# Nanobody substitutions against a DUF7832 protein

The target was the DUF7832 domain-containing protein from Planctomycetes bacterium SV_7m_r.

Target sequence: MSDVQVYDKAKWHFEGRFPKGLPKSCAFTHGGFLVAWLLRRQFISERCIRDHSDAFDAFNDGKKSAGELYQSLDGVLESEMLTDHARRFASDYIEESYLEDYEMLFEDMFPKVYDVPDNAEHLEMACEMLDTIYSEWLEEDGG

Starting nanobody, numbered sequentially along the chain: DVQLVESGGGLVQPGGSLRLSCAASESLSSISLMAWYRQGPGEQRELVAVIASSEVALYADSVKGRFTISRDNAKNMVYLLMSNLRPEDTAVYYCNRLLRDPWGQGTQVTVSS

Predicted starting complex, target first:
């Protein structure tokens, strides 16, 4: 029996220091972008894909945004959702650094990190950030 | 590390235009996000524009509609076309690969009559 490692919960955000007046859906954008990137890289486990196929299909078909996909996953990103390879990257980077990098990417454009629009343009920015970080991780630690 | 060298700054009158260039030491085809920042006298550095490898671009509100970021991956260049310049645009401009690279020397833009 292996321990499940939790990398993010949207609940940590909308029950924490969350801006007054924002919809709770805004707490799902950062994690949604990360899940969408993991999906693009084929880092989501086959079991997770199978168990949530309707949500992943809706996202792939453009019927759900990345934040809406993460809502369909109950706003939780944890180790059993990932391939074995991706767990190494998640432990080395996602757990400790992703949220800080996400915030730095958008902080000069948006006063609050939860104001980042949940759309394809901003998703692409986050995905390209993650591609860069992952490529460097492969060269140094994960290869 | 990627080395980034900014150029193209200078003195320009209000309403004028300048094109800044950023030369990368490594292939831009392996670098997803590129950005321009600026730092005015006594101010903190601020993001001006960012461009993805897909050429999707985002801009700070203060420059939206006046500045255009572009990239030429074959030449390992990133550009910032600045139009309708204002005295408030006076700053040292830096390009950077978002989040991780040391800052270069920058290129000075001065908007003055």
């Amino acid at each position: 029996m292996s321990d499940v490692q939790v990398y993010d919960k949207a609940k940590w955000h909308f029950e924490g220091r969350f801006p007054k007046g924002l919809p709770k859906s805004c707490a799902f954008t950062h994690g949604g972008f990360l899940v969408a990137w993991l999906l693009r890289r084929q880092f989501i486990s086959e079991r997770c894909i199978r168990d949530h196929s309707d949500a992943f299909d809706a996202f792939n078909d453009g019927k759900k945004s990345a934040g809406e996909l993460y809502q369909s996953l109950d706003g939780v990103l944890e180790s059993e959702m990932l391939t074995d390879h991706a767990r190494r990257f998640a432990s080395d980077y996602i757990e400790e650094s992703y949220l800080e990098d996400y915030e730095m990417l958008f902080e000069d454009m948006f006063p609050k990190v939860y104001d980042v629009p949940d759309n394809a343009e901003h998703l692409e920015m986050a995905c390209e950030m993650l591609d860069t970080i992952y490529s460097e991780w492969l060269e140094e630690d994960g290869g | 590390d990627v080395q980034l060298v900014e150029s193209g700054g200078g003195l320009v009158q209000p309403g004028g235009s300048l094109r800044l260039s950023c030369a990368a030491s490594e292939s831009l085809s392996s670098i997803s996000l590129m950005a321009w920042y600026r730092q005015g006298p006594g101010e903190q550095r601020e993001l001006v524009a960012v461009i993805a490898s897909s050429e999707v671009a985002l801009y700070a509100d203060s420059v939206k509609g006046r500045f255009t970021i572009s990239r030429d991956n074959a030449k390992n260049m990133v550009y910032l076309l600045m139009s309708n310049l204002r005295p408030e645009d006076t700053a040292v401009y830096y390009c950077n690969r978002l989040l991780r690279d040391p800052w270069g020397q920058g290129t000075q833009v001065t908007v003055s009559s």

All structures and binding outcomes here came from a model, and none was measured.

1. Shortening the binder's leucine 33 to valine, in CDR1, gave a predicted loss against the starting design. Leu33 had rested against target Glu128 and Met129, whereas the variant could not be placed reliably on the target. Valine may have been too short to reach that surface.

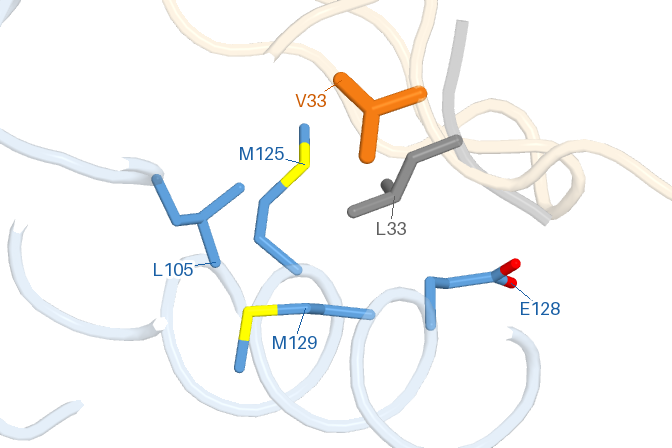
Leucine 33 to valine beside target Leu105, Met125, Glu128 and Met129, with the old side chain gray, the new one orange and target residues blue. Each close-up shows one of several predicted models, with close polar atoms joined by dashes; the text follows the consensus of the predictions, so the two can differ.

2. Changing arginine 100 to glutamate, in CDR3, left the score about level, and the starting design stayed. Arg100 had only grazed target Ile133 and Glu136. Glu100 put a negative charge near that same Glu136 at little apparent cost, suggesting a peripheral position.

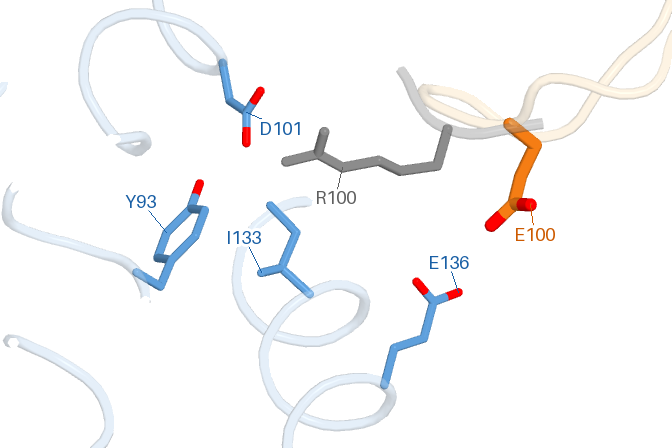
Arginine 100 to glutamate near target Ile133 and Glu136.

3. Serine 32 to aspartate in CDR1, with serine 54 to aspartate and leucine 58 to tyrosine in CDR2, was inferior to the start by the score. The serines had lain by target Glu128, and Leu58 against target Met109, His122 and Met125. No dependable binding arrangement emerged for the variant. Charge repulsion or crowding by tyrosine could have been responsible, but the effects were not separated.

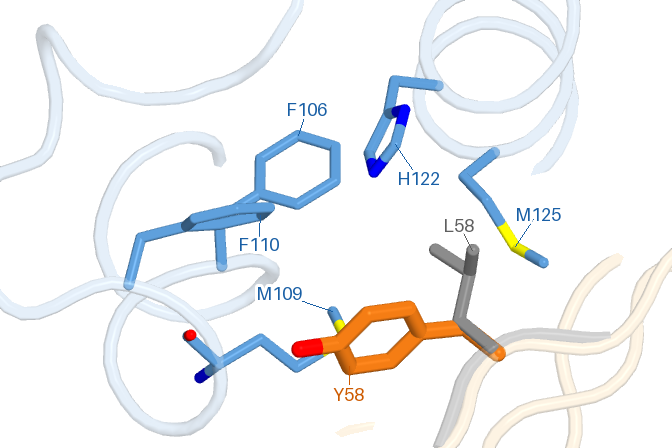
Leucine 58 to tyrosine, overlaid on the earlier pose, with target Met109, His122 and Met125.

4. A predicted gain came from serine 32 to glycine together with serine 54 to threonine, making this the best design so far. Gly32 had less contact with target Glu128 than serine had, and position 54 still only skimmed target Glu124 and Glu128. Binder Leu99 lost contact with target Asp101 and Met129. These changes did not explain the gain, and neither substitution could be credited alone.

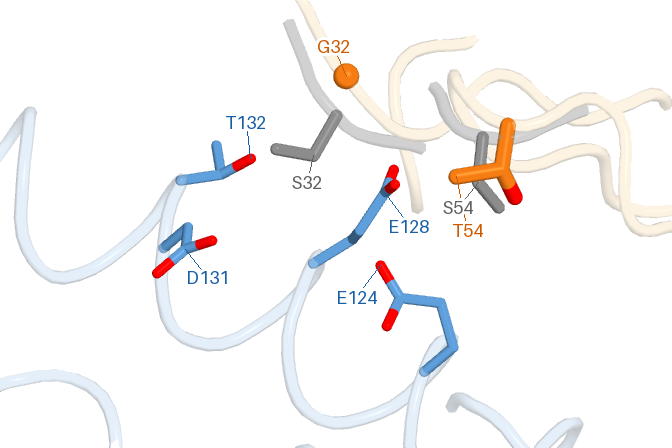
Serine 32 to glycine and serine 54 to threonine near target Glu124, Glu128, Asp131 and Thr132.

5. Leucine 98 to phenylalanine, in CDR3, was predicted to stabilize the complex and was kept. Both side chains lay against target Leu105 and Met129, so the larger ring probably covered the same hydrophobic patch more fully. The gain came even though binder Leu47 lost contact with target Asp108.

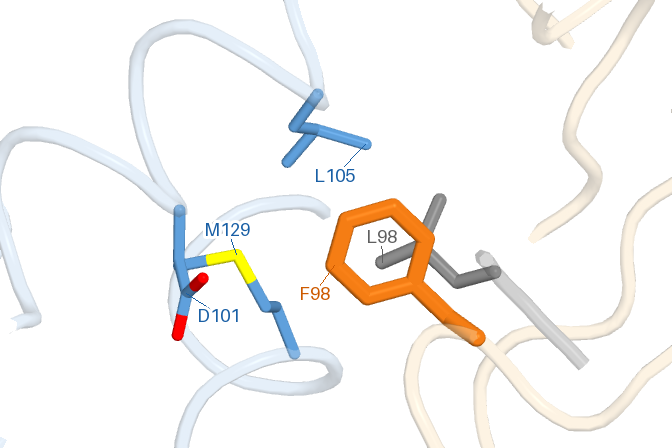
Leucine 98 to phenylalanine with target Asp101, Leu105 and Met129.

6. Glycine 32 to asparagine made no clear predicted difference, so glycine stayed. Asn32 restored closer contact with target Glu128, but touching that residue from this part of CDR1 seemed to be worth little.

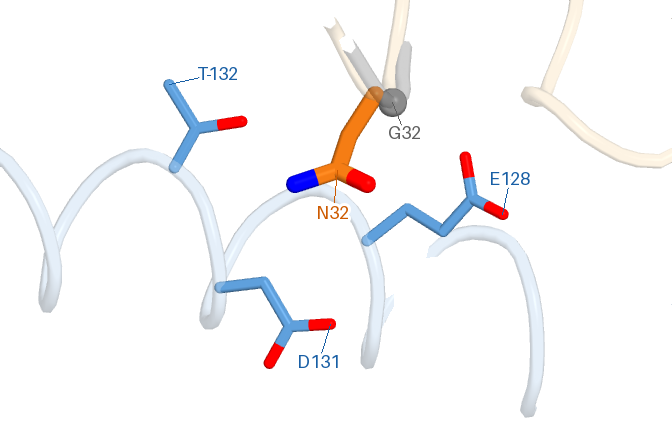
Glycine 32 to asparagine near target Glu128, Asp131 and Thr132.

7. With tyrosine 59 to glutamate, in CDR2, the design was superior by the score and became the best design so far. Tyr59 had brushed target Asp108 and Met109, and Glu59 brushed only Met109. Its binder neighbor Leu58 gained contact with target Phe110, so the benefit may have been indirect.

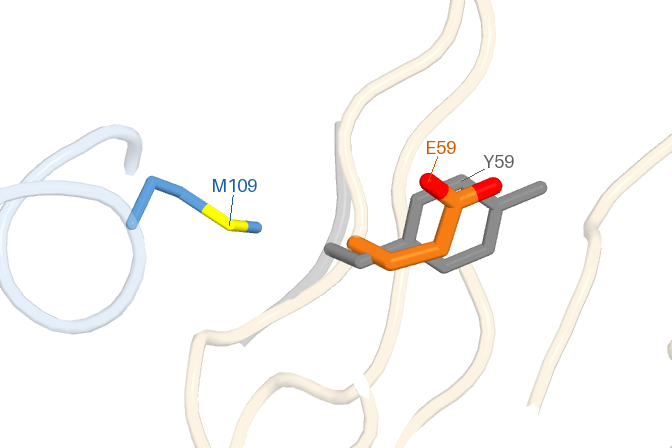
Tyrosine 59 to glutamate beside target Met109.

8. Enlarging leucine 33 to phenylalanine caused a large predicted loss and was not kept. The ring retained contact with target Glu128 and Met129, and the backbone hydrogen bond to Glu128 survived, but target Leu105 replaced Met125 as a partner. Binder Val50 lost contact with target Leu105, as did binder Leu58 with target Phe110. Taken with the valine result, this suggested a space closely matched to leucine.

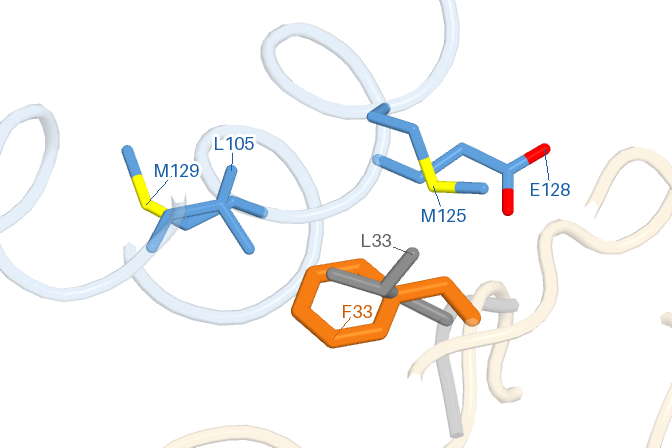
Leucine 33 to phenylalanine among target Leu105, Met125, Glu128 and Met129.

9. Alanine 52 to threonine, in CDR2, brought a predicted gain and was carried forward. Alanine had scarcely reached target Met125 and Glu128, while threonine settled against both and against Glu124. The modest extra bulk likely filled a gap, outweighing the lost contact between binder Leu58 and target His122.

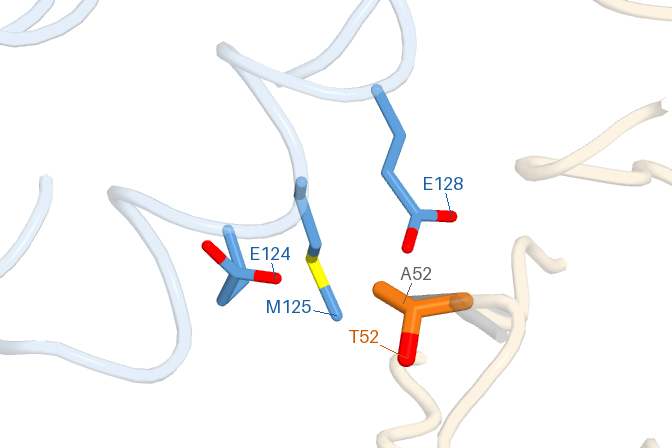
Alanine 52 to threonine with target Glu124, Met125 and Glu128.

10. The score hardly moved for valine 56 to isoleucine, in CDR2, and this design was set aside. Ile56 added target Glu124 and Met125 to the existing Glu121 contact, and binder Arg100 gained contact with target Thr132. More contact did not in itself mean stronger predicted binding.

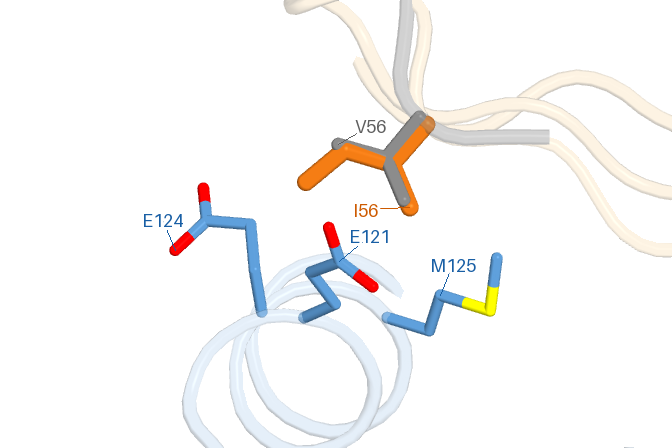
Valine 56 to isoleucine with target Glu121, Glu124 and Met125.

11. Glutamate 55 to glycine, in CDR2, was predicted to leave stability about the same and was not adopted. Neither residue touched the target consistently, which fitted the neutral result.

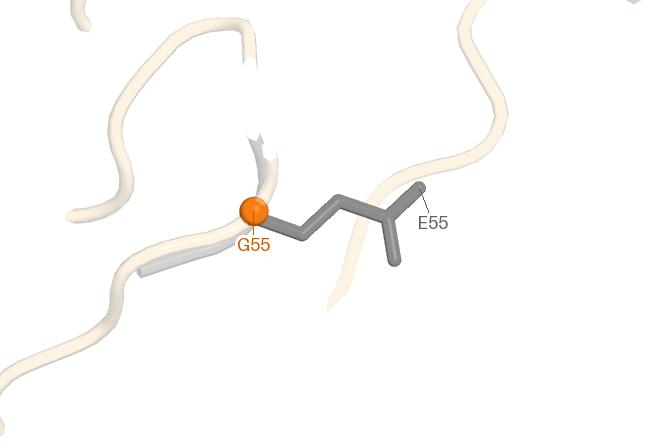
Glutamate 55 to glycine, with no target residue near enough to be drawn.

12. Combining methionine 34 to isoleucine in CDR1, valine 56 to isoleucine and arginine 100 to histidine was predicted to stabilize the complex, and all three were kept. Position 34 had no lasting target contact before or after, while Ile56 added target Glu124. Arg100 had by now lain against target Ile133 and formed a salt bridge with Glu136, and His100 did neither. Binder Leu33 gained target Leu105 and Met125 but lost its backbone hydrogen bond to Glu128. Binder Leu58 regained target His122, and binder Phe98 lost target Asp101. Closer hydrophobic packing may have outweighed the lost polar contacts. Ile56 alone had been neutral, and the other two substitutions were not isolated.

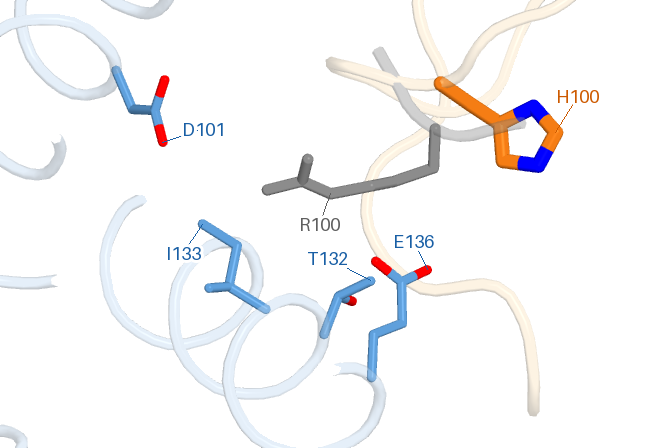
Arginine 100 to histidine near target Thr132, Ile133 and Glu136.

13. Leucine 33 to phenylalanine, threonine 52 to isoleucine and glutamate 59 to threonine together were far inferior by the score to the best design so far. Leu33 and Thr52 had shared target Met125 and Glu128, while Glu59 had lightly touched target Met109. The variant's placement was too uncertain to assign contacts. Phe33 was a likely contributor, given its large predicted loss alone, but the other substitutions could not be judged.

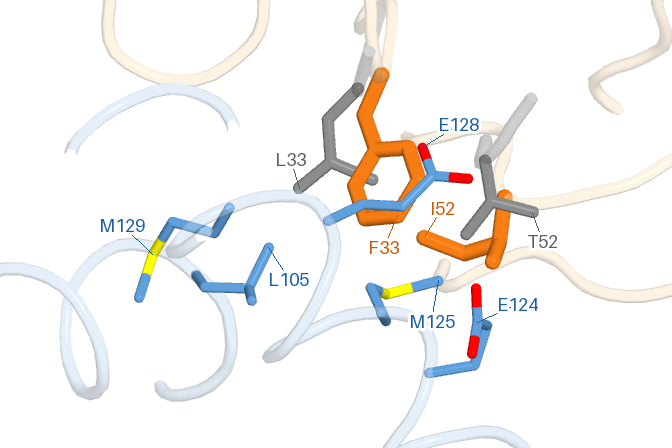
Leucine 33 to phenylalanine and threonine 52 to isoleucine, overlaid on the earlier pose, with target Leu105, Met125, Glu128 and Met129.

14. Phenylalanine 98 to tyrosine was predicted to destabilize the complex severely, so phenylalanine stayed. Tyr98 kept contact with target Leu105 and Met129 and formed a hydrogen bond to the Leu105 backbone. However, both it and binder Leu99 lost target Met104, and binder Leu33 lost target Leu105. New contacts elsewhere, including Leu99 with target Ile133, did not compensate. Accommodating a hydroxyl in this hydrophobic patch probably cost more than the hydrogen bond returned.

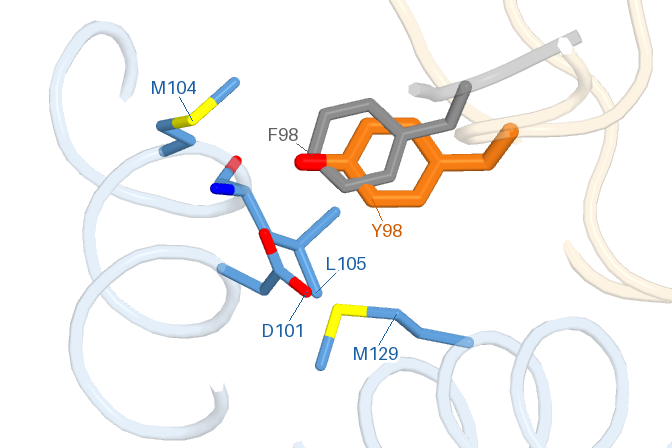
Phenylalanine 98 to tyrosine with target Met104, Leu105 and Met129.

15. Serine 53 to asparagine in CDR2, leucine 58 to methionine and phenylalanine 98 to tyrosine produced a large predicted loss and were dropped. Asn53 kept the backbone hydrogen bond to target Glu128 but lacked the one from serine's side chain. Met58 held target Phe106, Met109 and Met125 but lost Phe110 and His122. Tyr98 behaved as it had alone and could have accounted for much of the loss.

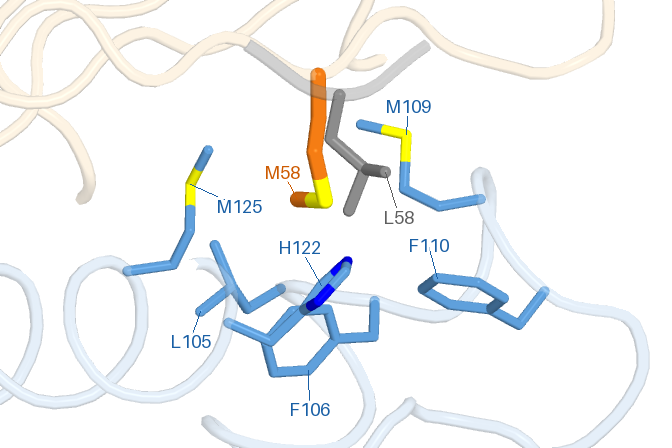
Leucine 58 to methionine among target Phe106, Met109, Phe110, His122 and Met125.

16. Serine 53 to arginine gave neither a clear predicted gain nor a loss, and serine was retained. The side-chain hydrogen bond to target Glu128 disappeared while the backbone one remained, suggesting that the hydroxyl was dispensable. Despite its positive charge, Arg53 formed no salt bridge.

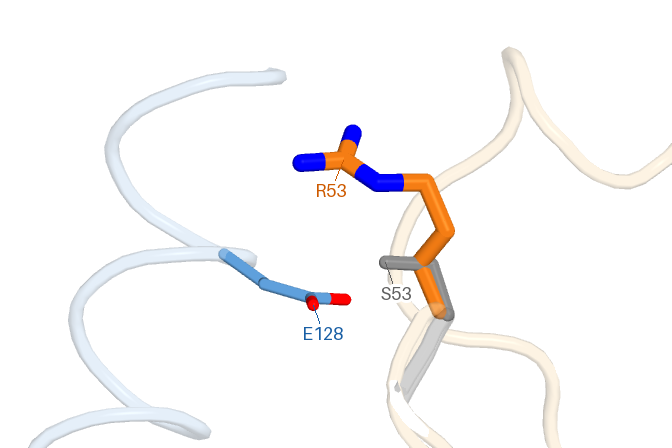
Serine 53 to arginine beside target Glu128.

Design 12 was the best overall, far superior to the start by the score and with a confidently modelled interface. It carried Gly32, Ile34, Thr52, Thr54, Ile56, Glu59, Phe98 and His100.

Final sequence: DVQLVESGGGLVQPGGSLRLSCAASESLSSIGLIAWYRQGPGEQRELVAVITSTEIALEADSVKGRFTISRDNAKNMVYLLMSNLRPEDTAVYYCNRFLHDPWGQGTQVTVSS

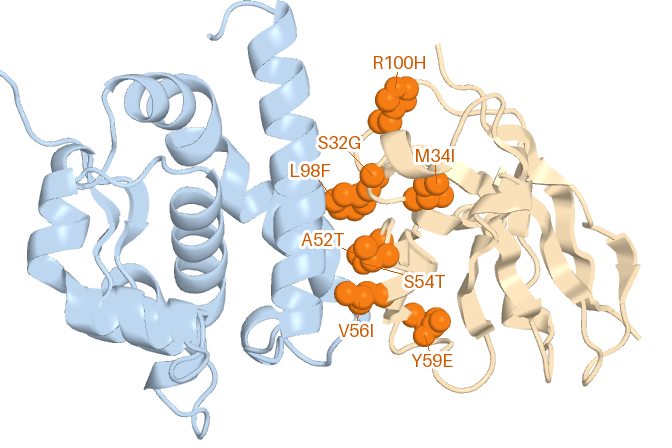
The final complex, with the target pale blue, the binder pale orange and side chains that differ from the start as orange spheres.

The predictions favored closely fitted nonpolar side chains over the target's helical patch of Met104, Leu105, Met109, Met125 and Met129. Binder Leu33, Leu58 and Phe98 carried this interface, supported by Leu47, Val50 and Leu99. Leucine was preferred at 33, phenylalanine at 98 and threonine over alanine at 52. The case for leucine at 58 was less certain, because it was replaced only in combinations.

Around that patch, the modelled binder used its position 53 backbone to hydrogen-bond to target Glu128, and Arg97 formed a salt bridge with target Glu136. Framework Asp61 and Lys64 bonded to the target backbone at Asp108 and Met109. Binder positions 53, 55, 56 and 100 tolerated the single substitutions tried, and nearby acidic target residues did not make arginine an evident advantage at 53 or 100. The predictions argued most clearly against shrinking or enlarging Leu33 and against adding a hydroxyl to Phe98.